Student: The target is a tetratricopeptide repeat protein from Candidatus Microthrix sp.
Target sequence: TPDAVRAHSVSLNKIGDVYRAQGDWTQAEAAYQSSLNIRERLAEQLGTPEALRDHSISLNKLSELQDLVEPGS
Starting binder, a nanobody numbered sequentially along its chain: QVQLVESGGGLVQAGGSLRLSCAASGSIISRYTTGWYRQAPGKQRELVATILRSGSTDYADSVKGRFTISRDNAKNTVYLQMNSLKPEDTAVYYCRHFSKRGGTYTSYWGQGTQVTVSS

Predicted complex (target, then binder):
């Protein structure tokens, strides 16, 4: 169901947060990427304010991690 | 090579309007999500508005009702229409584009455009 799929994406973000705190950038990114893929699908399918906000949160999580490991800087 | 060029910033009085542009090359803007972020002096960068591939939009509460994100697919450009500007909107505004290959997102920033709102 959409609720179960959403809950999975929340768990993936939490997993990403744990890996980030441990300094495991590779696993943190993998978790955030997985969550973002789910949330993009939900946002496109549902179009609700909640789904769009969730999508924005996942974009920010991935962006913050990528900024920490950005090439050359 | 994705490149993003912001323009349209400037000095404006409170209550005024500005329209920012983010022209993209190296990616088809309508296929992926683009967002506008802003960073005020001494503050962290914050997400202001997003537009998804589908055309759906989302806004930060602080700008809802005043700012509108849009795009022109023929020009490969994303816009931010900013109305009823307030001094607290003063910041450098950046567009960020989230392209996707094989389920993996990569994001790109523009160089930023300064918006200054005087009282």
């Amino acid at each position: 169901t959409p609720d179960a799929v959403r809950a999975h994406s929340v768990s993936l973000n939490k997993i990403g947060d744990v890996y980030r705190a441990q300094g495991d950038w590779t696993q943190a990114e993998a978790a955030y990427q997985s969550s973002l893929n789910i949330r993009e699908r939900l946002a496109e399918q549902l179009g609700t304010p909640e789904a769009l906000r969730d999508h924005s949160i996942s974009l920010n999580k991935l962006s913050e991690l990528q900024d920490l490991v950005e090439p050359g800087s | 090579q994705v490149q993003l060029v912001e323009s349209g910033g400037g000095l404006v009085q409170a209550g005024g309007s500005l329209r920012l542009s983010c022209a993209a090359s190296g990616s088809i803007i309508s296929r992926y999500t683009t967002g506008w972020y802003r960073q005020a002096p001494g503050k962290q960068r914050e997400l202001v508005a997003t537009i998804l591939r589908s055309g759906s939009t989302d806004y930060a509460d602080s700008v809802k009702g005043r700012f509108t994100i849009s795009r022109d697919n023929a020009k490969n450009t994303v816009y931010l229409q900013m109305n009823s500007l307030k001094p607290e909107d003063t910041a450098v505004y950046y567009c960020r584009h989230f392209s996707k290959r094989g389920g993996t997102y990569t994001s790109y920033w523009g160089q930023g455009t300064q918006v200054t709102v005087s009282s």
Every structure and every verdict we discuss is computed; none comes from a measured affinity. Take Thr50→Glu first. Thr50 sits in CDR2 and only grazes the target's Ser56 and Leu59. Is this swap predicted to strengthen binding?

Tutor: No, binding is predicted to get weaker, so the starting design remains the parent. The model finds no trustworthy placement for Glu50, so there are no new contacts to read. A likely reason is charge: Glu puts a negative group where a small, neutral side chain sat near a leucine.

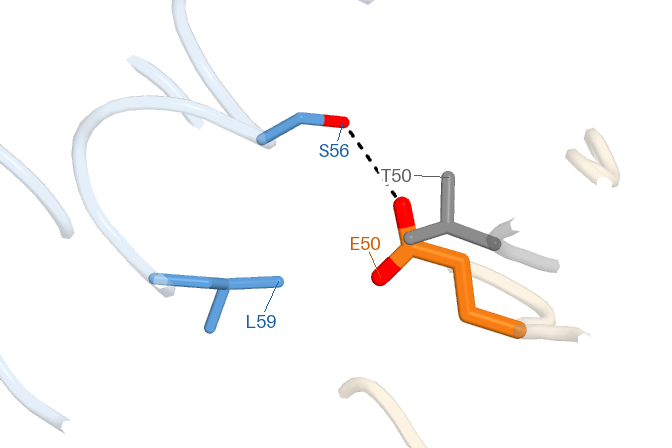
Close-up of Thr50→Glu, with the old side chain in gray, the new one in orange, and the target's Ser56 and Leu59 in blue. These views use one predicted model apiece and draw its polar contacts as dashes; the text follows the consensus of the predictions, so the two can differ.

Student: Now Asp58→Trp, also in CDR2. In the parent, Asp58 rests against the target's Leu52 and forms a salt bridge with the target's Arg53. How would you categorise the swap: affinity-enhancing, affinity-reducing or affinity-neutral?

Tutor: Affinity-enhancing, by a large predicted margin, and this mutant becomes the parent. Trp58 gives up the salt bridge but packs against the target's Leu52 and Ser56. Nearby, binder Leu52 now also packs on the target's Ala43. I infer that a broad aromatic side chain suits this largely nonpolar patch better than a small charged one.

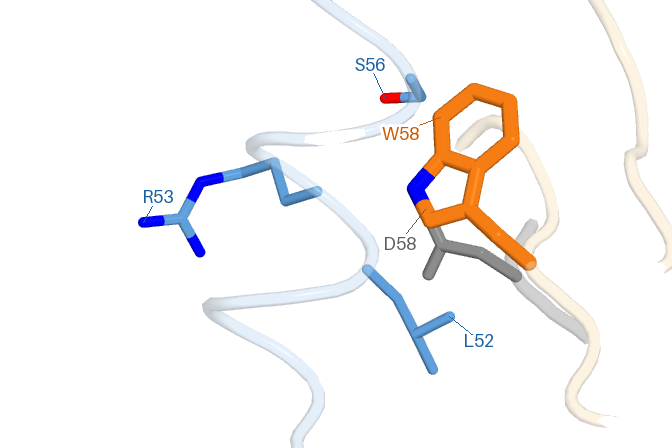
Close-up of Asp58→Trp, with the target's Leu52, Arg53 and Ser56.

Student: Next, a double mutant: Thr33→Asn + Tyr105→Phe. In the parent, Thr33 in CDR1 hydrogen-bonds to the target's Glu40 and packs on His55. Tyr105 in CDR3 packs on Gln33, Leu36, Asn37 and Glu40, hydrogen-bonds to Glu40, and bonds to Gln33 through its backbone. Is the mutant predicted to be the better binder?

Tutor: No, it is predicted to be far worse, and the parent stays. Neither new side chain gets a reliable placement, so the contacts can't say which swap does the harm. One plausible factor is that Phe lacks tyrosine's hydroxyl, so its side chain cannot make the hydrogen bond to Glu40.

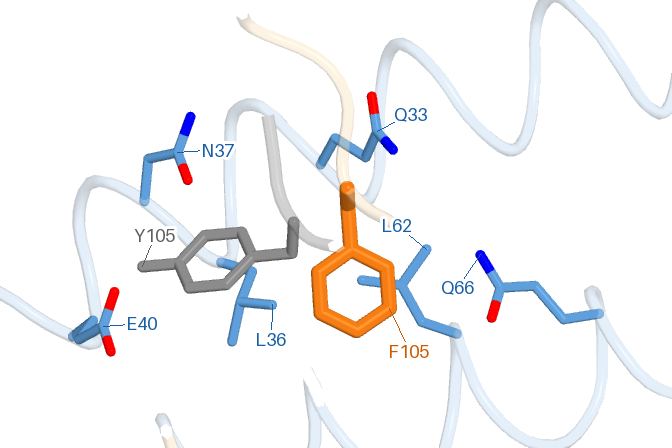
Close-up of Tyr105→Phe, with the target's Gln33, Leu36, Asn37, Glu40, Leu62 and Gln66.

Student: Then Tyr105→Trp alone, replacing that same well-connected tyrosine. True or false: the mutant is predicted to bind the target less tightly than the parent does?

Tutor: True, it is predicted to bind less tightly, so Tyr105 stays. Trp105 keeps the backbone bond to Gln33, packs on Leu36 and Glu40, and hydrogen-bonds to Asn37. Elsewhere, Thr33 loses its bond to Glu40, and binder Arg53 trades its salt bridge with the target's Glu44 for a backbone hydrogen bond. With so much contact kept, this list doesn't clearly explain the drop.

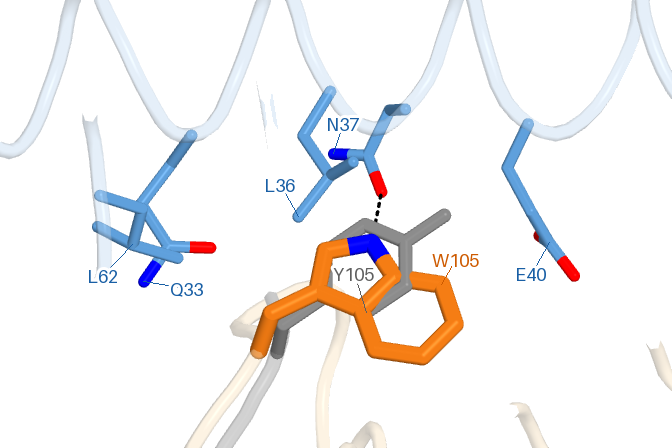
Close-up of Tyr105→Trp, with the target's Gln33, Leu36, Asn37, Glu40 and Leu62.

Student: What about trimming two side chains, Thr33→Ser + Ser56→Gly? Thr33 bonds to Glu40 and packs on His55, while binder Ser56, in CDR2, packs on the target's Leu52. Does the pair improve predicted binding, or is it a liability?

Tutor: It's a liability, and a large one by prediction; the parent is unchanged. Ser33 makes only slight contact with His55 and Leu59, and Gly56 scarcely meets Leu52. The likely reason is size, since both replacements are smaller and leave less surface against the target. The two swaps came together, so neither can be blamed alone.

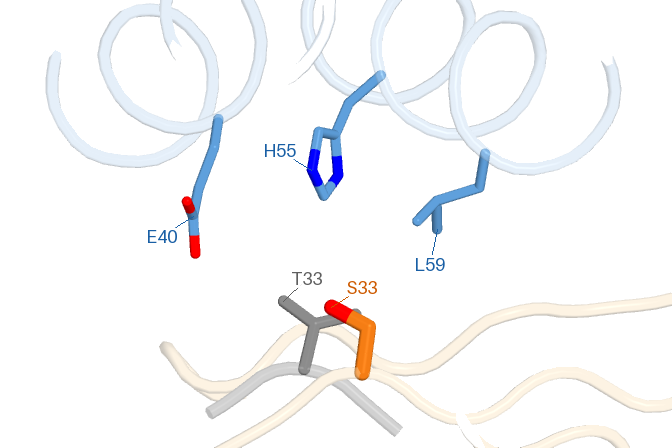
Close-up of Thr33→Ser, with the target's Glu40, His55 and Leu59.

Student: Back in CDR3, consider Thr104→Ser + Tyr105→Ile. Thr104 just brushes the target's Gln33; Tyr105 has the contacts we listed. Does this strengthen predicted binding?

Tutor: No, it is predicted to weaken it, and the parent stays. Ser104 still only brushes Gln33. Ile105 keeps the backbone bond to Gln33 but packs on Leu36 alone, although binder Lys100 gains a salt bridge with Glu40. Ile has neither an aromatic ring nor a hydroxyl, which probably leaves the polar residues around Leu36 poorly served.

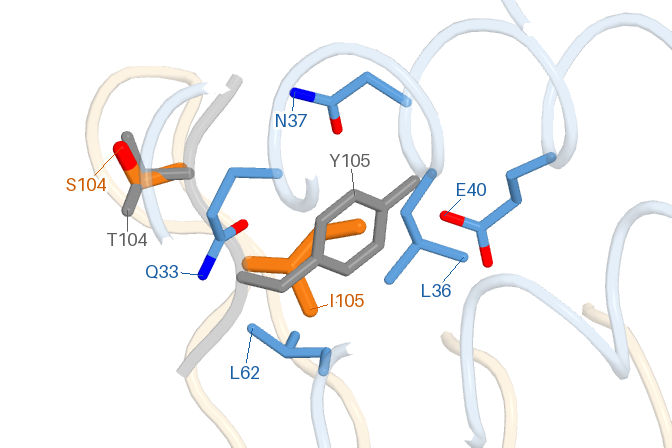
Close-up of Tyr105→Ile and Thr104→Ser, with the target's Gln33, Leu36, Asn37, Glu40 and Leu62.

Student: Phe98→Tyr + Ser107→Ala changes two other CDR3 positions. Phe98 packs on the target's Leu59, and Ser107 hydrogen-bonds to Gln66. Affinity-enhancing, affinity-reducing or affinity-neutral?

Tutor: Affinity-neutral, as predicted, so the parent carries on without either swap. Tyr98 still packs on Leu59. Ala107 cannot make the side-chain bond to Gln66, but binder Arg45 gains a salt bridge with the target's Asp67. The gain and the loss may roughly cancel.

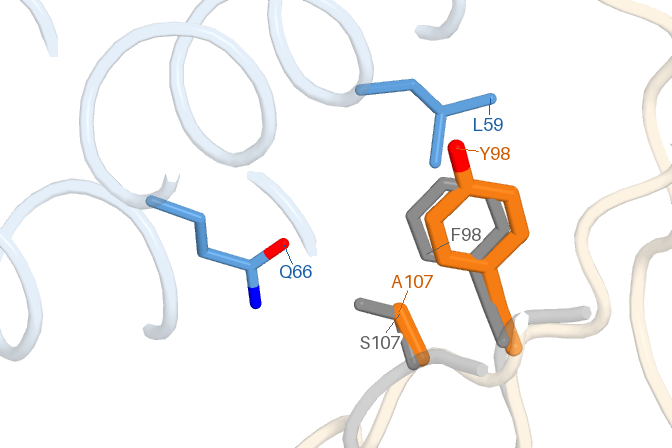
Close-up of Phe98→Tyr and Ser107→Ala, with the target's Leu59 and Gln66.

Student: Now Trp58→Tyr + Phe98→Trp, two exchanges of one aromatic for another. Trp58 packs on the target's Leu52 and Ser56, and Phe98 on Leu59. Is this mutant predicted to be the better binder?

Tutor: No, it is predicted to be worse, and the parent keeps Trp58 and Phe98. Locally, little seems missing: Tyr58 packs on Leu52, Arg53 and Ser56, while Trp98 packs on Leu59 and hydrogen-bonds to Ser63. But Thr33 loses its bond to Glu40, and Arg96 and Ser107 both lose theirs to Gln66. Those lost polar contacts may be the cost, though the swaps can't be separated.

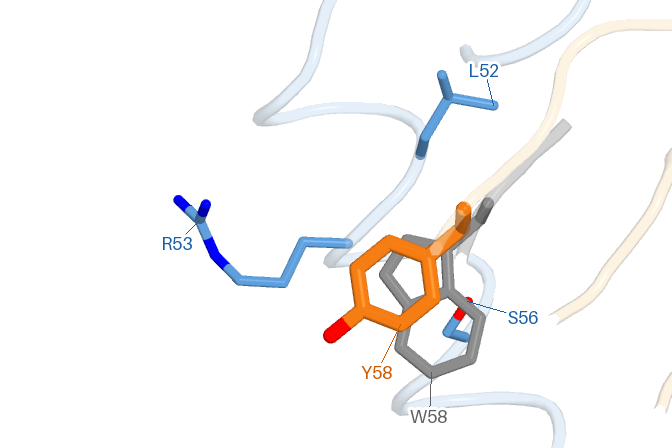
Close-up of Trp58→Tyr, with the target's Leu52, Arg53 and Ser56.

Student: Consider Leu52→Thr + Thr57→Val in CDR2. Binder Leu52 packs on the target's Ala43, Leu52 and His55; Thr57 hardly meets the target's Leu52. True or false: the mutant is predicted to bind less tightly than the parent?

Tutor: True, and the predicted loss is large; the parent stays. Thr52 makes only faint contact with Glu44, Leu52 and His55, and Val57 touches no more than Thr57 did. Thr is smaller and more polar than Leu, so lost hydrophobic packing is the likely reason. Position 52 is the natural suspect, but no single mutant confirms it.

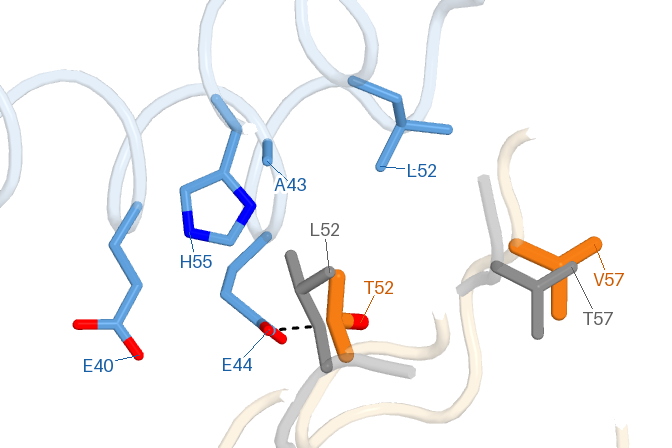
Close-up of Leu52→Thr and Thr57→Val, with the target's Glu40, Ala43, Glu44, Leu52 and His55.

Student: Thr33→Tyr + Tyr105→Val puts an aromatic into CDR1 and takes one out of CDR3. The old residues both hydrogen-bond to Glu40; Thr33 also packs on His55, and Tyr105 spans Gln33 to Glu40. Does the pair improve predicted binding, or is it a liability?

Tutor: A liability, again predicted to be large, so both old residues remain. Tyr33 does pack on Glu40, His55 and Leu59, yet Val105 keeps only its backbone bond to Gln33 and packing on Leu36. Val is small and has no polar group in its side chain, so it probably can't replace what Tyr105 offers. How much Tyr33 contributes is unclear.

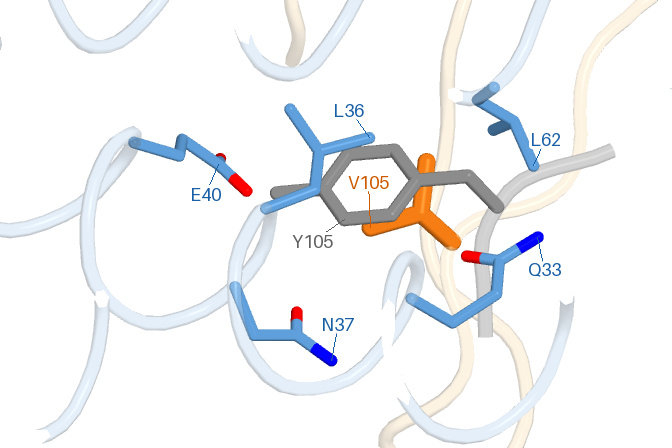
Close-up of Tyr105→Val, with the target's Gln33, Leu36, Asn37, Glu40 and Leu62.

Student: Here is another CDR3 pair, Phe98→Leu + Gly103→Tyr. Phe98 packs on Leu59, and Gly103 makes a backbone hydrogen bond to the target's Asn37. Is binding predicted to be stronger?

Tutor: Yes, it is predicted to be stronger, and the parent now carries Trp58, Leu98 and Tyr103. Leu98 still packs on Leu59. Tyr103 keeps the backbone bond and adds packing on Asn37, which glycine, having no side chain, could not supply. That extra surface may help, but the pair shares the credit.

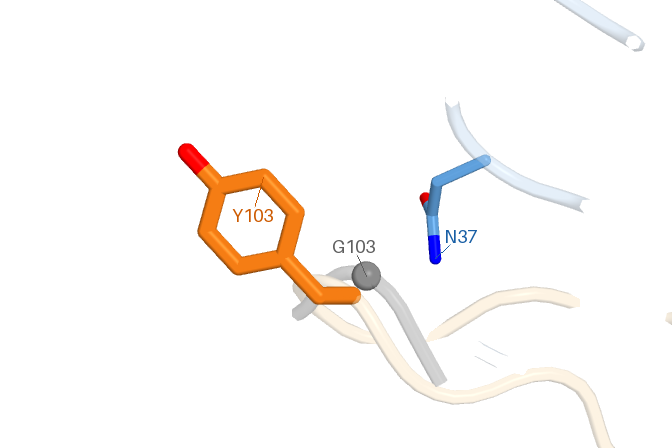
Close-up of Gly103→Tyr, with the target's Asn37.

Student: With a new parent, Tyr105→Trp can be asked again. Tyr105 still has its packing, its backbone bond to Gln33 and its bond to Glu40. How would you categorise the swap now?

Tutor: Affinity-reducing, by prediction, so Tyr105 stays. Trp105 once more packs on Leu36 and Glu40 and bonds to Asn37. This time Tyr103 loses its packing on Asn37, and binder Arg53 loses its salt bridge with Glu44. Crowding between two large aromatics near Asn37 is possible, but the contacts don't prove it.

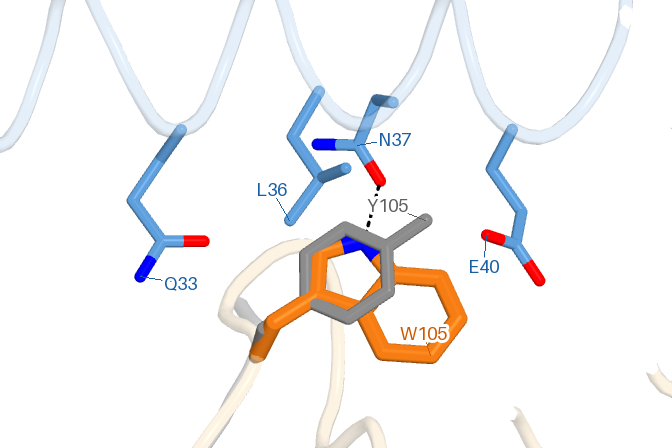
Close-up of Tyr105→Trp in the new parent, with the target's Gln33, Leu36, Asn37 and Glu40.

Student: Suppose the neighbour changes too: Thr104→Ile + Tyr105→Trp. Thr104 only skims Gln33, and Tyr105 is as before. Is this mutant predicted to be the better binder?

Tutor: No, it is predicted to be worse, and the parent holds. Ile104 also just skims Gln33, and Trp105 makes the same contacts as in the single mutant, with the same losses at Tyr103 and Arg53. A greasier residue at 104 evidently finds little to pack against, so it offers no visible compensation.

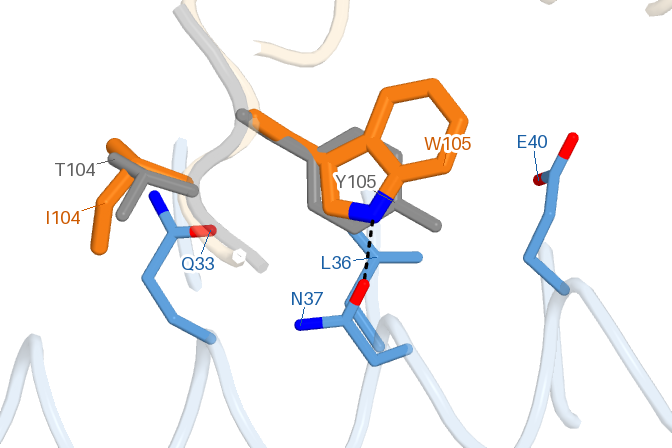
Close-up of Tyr105→Trp and Thr104→Ile, with the target's Gln33, Leu36, Asn37 and Glu40.

Student: Try the CDR1 side instead, with Thr33→Ile + Tyr105→Trp. In this parent, Thr33 hydrogen-bonds to Glu40. True or false: the mutant is predicted to bind less tightly than the parent?

Tutor: True, it is predicted to bind less tightly, so neither swap is kept. Ile33 packs on Glu40 and His55 but cannot hydrogen-bond through its side chain. Trp105 behaves as before, and binder Ser56 also stops packing on the target's Leu52. Trading a polar side chain for a greasy one beside an acidic residue is a plausible part of the cost.

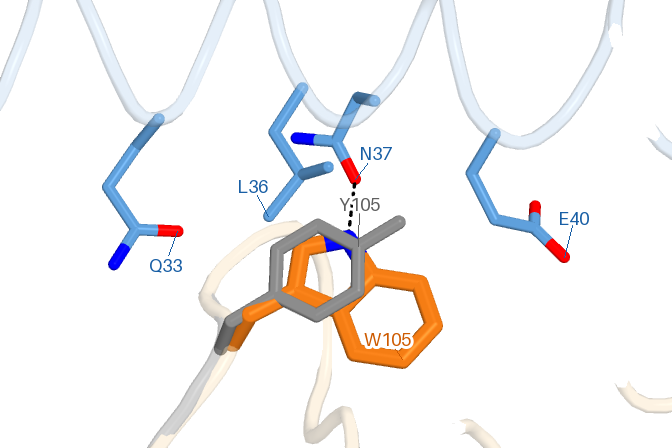
Close-up of Tyr105→Trp, made together with Thr33→Ile, with the target's Gln33, Leu36, Asn37 and Glu40.

Student: In CDR2, look at Ser54→Gly + Thr57→Arg. Ser54 packs on the target's Glu44, and Thr57 barely reaches Leu52. Does the pair improve predicted binding, or is it a liability?

Tutor: Neither; it's predicted to be neutral, and the parent stays as it is. Gly54 makes a backbone hydrogen bond to Glu44, while Arg57 gains no real contact. Binder Arg53 swaps its salt bridge with Glu44 for a backbone bond. Contact with Glu44 changes form rather than vanishing, which may be why little shifts.

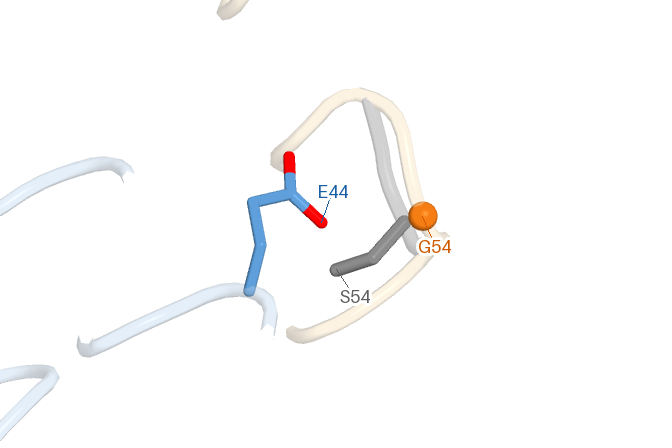
Close-up of Ser54→Gly, with the target's Glu44.

Student: Consider Arg96→Ile + Tyr105→Trp, both in CDR3. Arg96's side chain hydrogen-bonds to the backbone of the target's Leu59, and Tyr105 keeps its usual contacts. Does this strengthen predicted binding?

Tutor: Yes, binding is predicted to be stronger, and this mutant becomes the parent. Ile96 barely meets Ser63, but Trp105 now makes backbone bonds to both Gln33 and Gln66, packs on Leu36 and Glu40, and bonds to Asn37. Binder Arg45 also gains a salt bridge with the target's Glu64. Trp105 alone was predicted to be worse in this same background, so the combination matters. Arg96→Ile was never tried alone, and the contacts don't fully explain the gain.

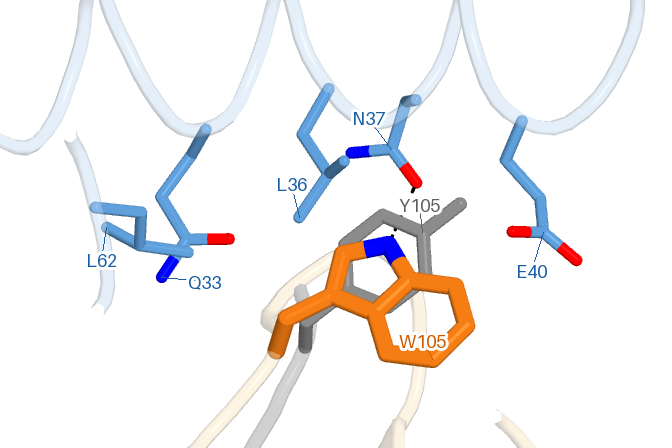
Close-up of Tyr105→Trp, with the target's Gln33, Leu36, Asn37, Glu40 and Leu62.

Student: So which design ends up best overall?

Tutor: That last mutant, predicted to be far better than the start. It carries Asp58→Trp, Arg96→Ile, Phe98→Leu, Gly103→Tyr and Tyr105→Trp.
Final binder sequence: QVQLVESGGGLVQAGGSLRLSCAASGSIISRYTTGWYRQAPGKQRELVATILRSGSTWYADSVKGRFTISRDNAKNTVYLQMNSLKPEDTAVYYCIHLSKRGYTWTSYWGQGTQVTVSS

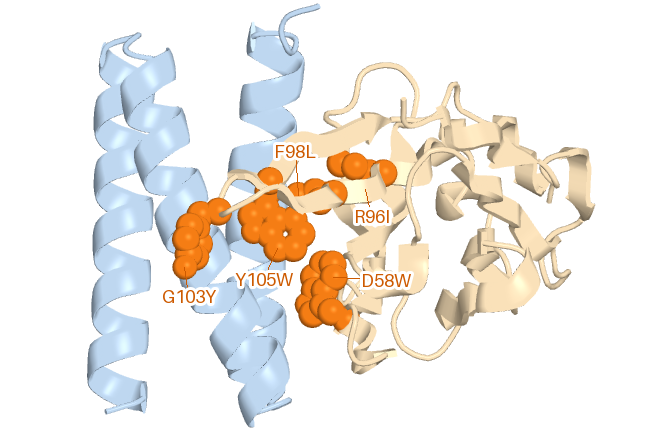
The whole final complex, with the target in pale blue, the binder in pale orange, and the side chains that differ from the start as orange spheres.

Student: What, then, does this target want from a binder?

Tutor: The predictions favor a large aromatic at 58, over the target's Leu52 and Ser56. Trp there is the clearest lesson, because it was tested alone. They also favor Leu at 52, packing on the target's Leu52 and His55, and a hydrophobic residue at 98 against Leu59.

Position 105 needs an aromatic that can also hydrogen-bond. Tyr serves well, and Trp is favored only alongside Ile96. Phe, Ile and Val all appeared in weaker double mutants. Tyr103 looks helpful beside Asn37, though it arrived with Leu98.

At 33, keep Thr: Asn, Ser, Tyr and Ile all came in weaker pairs, though never alone. Around the edge, polar and positive groups fit the target's Glu44, Glu64, Gln66 and Asp67, as Ser54, Arg45 and Ser107 do in the final model.

What to avoid is a negative charge at 50, and probably shrinking the side chains at 33, 52 and 56. Positions 54 and 57 seem more forgiving, at least for the one pair tried together. And a swap that fails alone may still be worth retesting with a different neighbour, as Trp105 shows.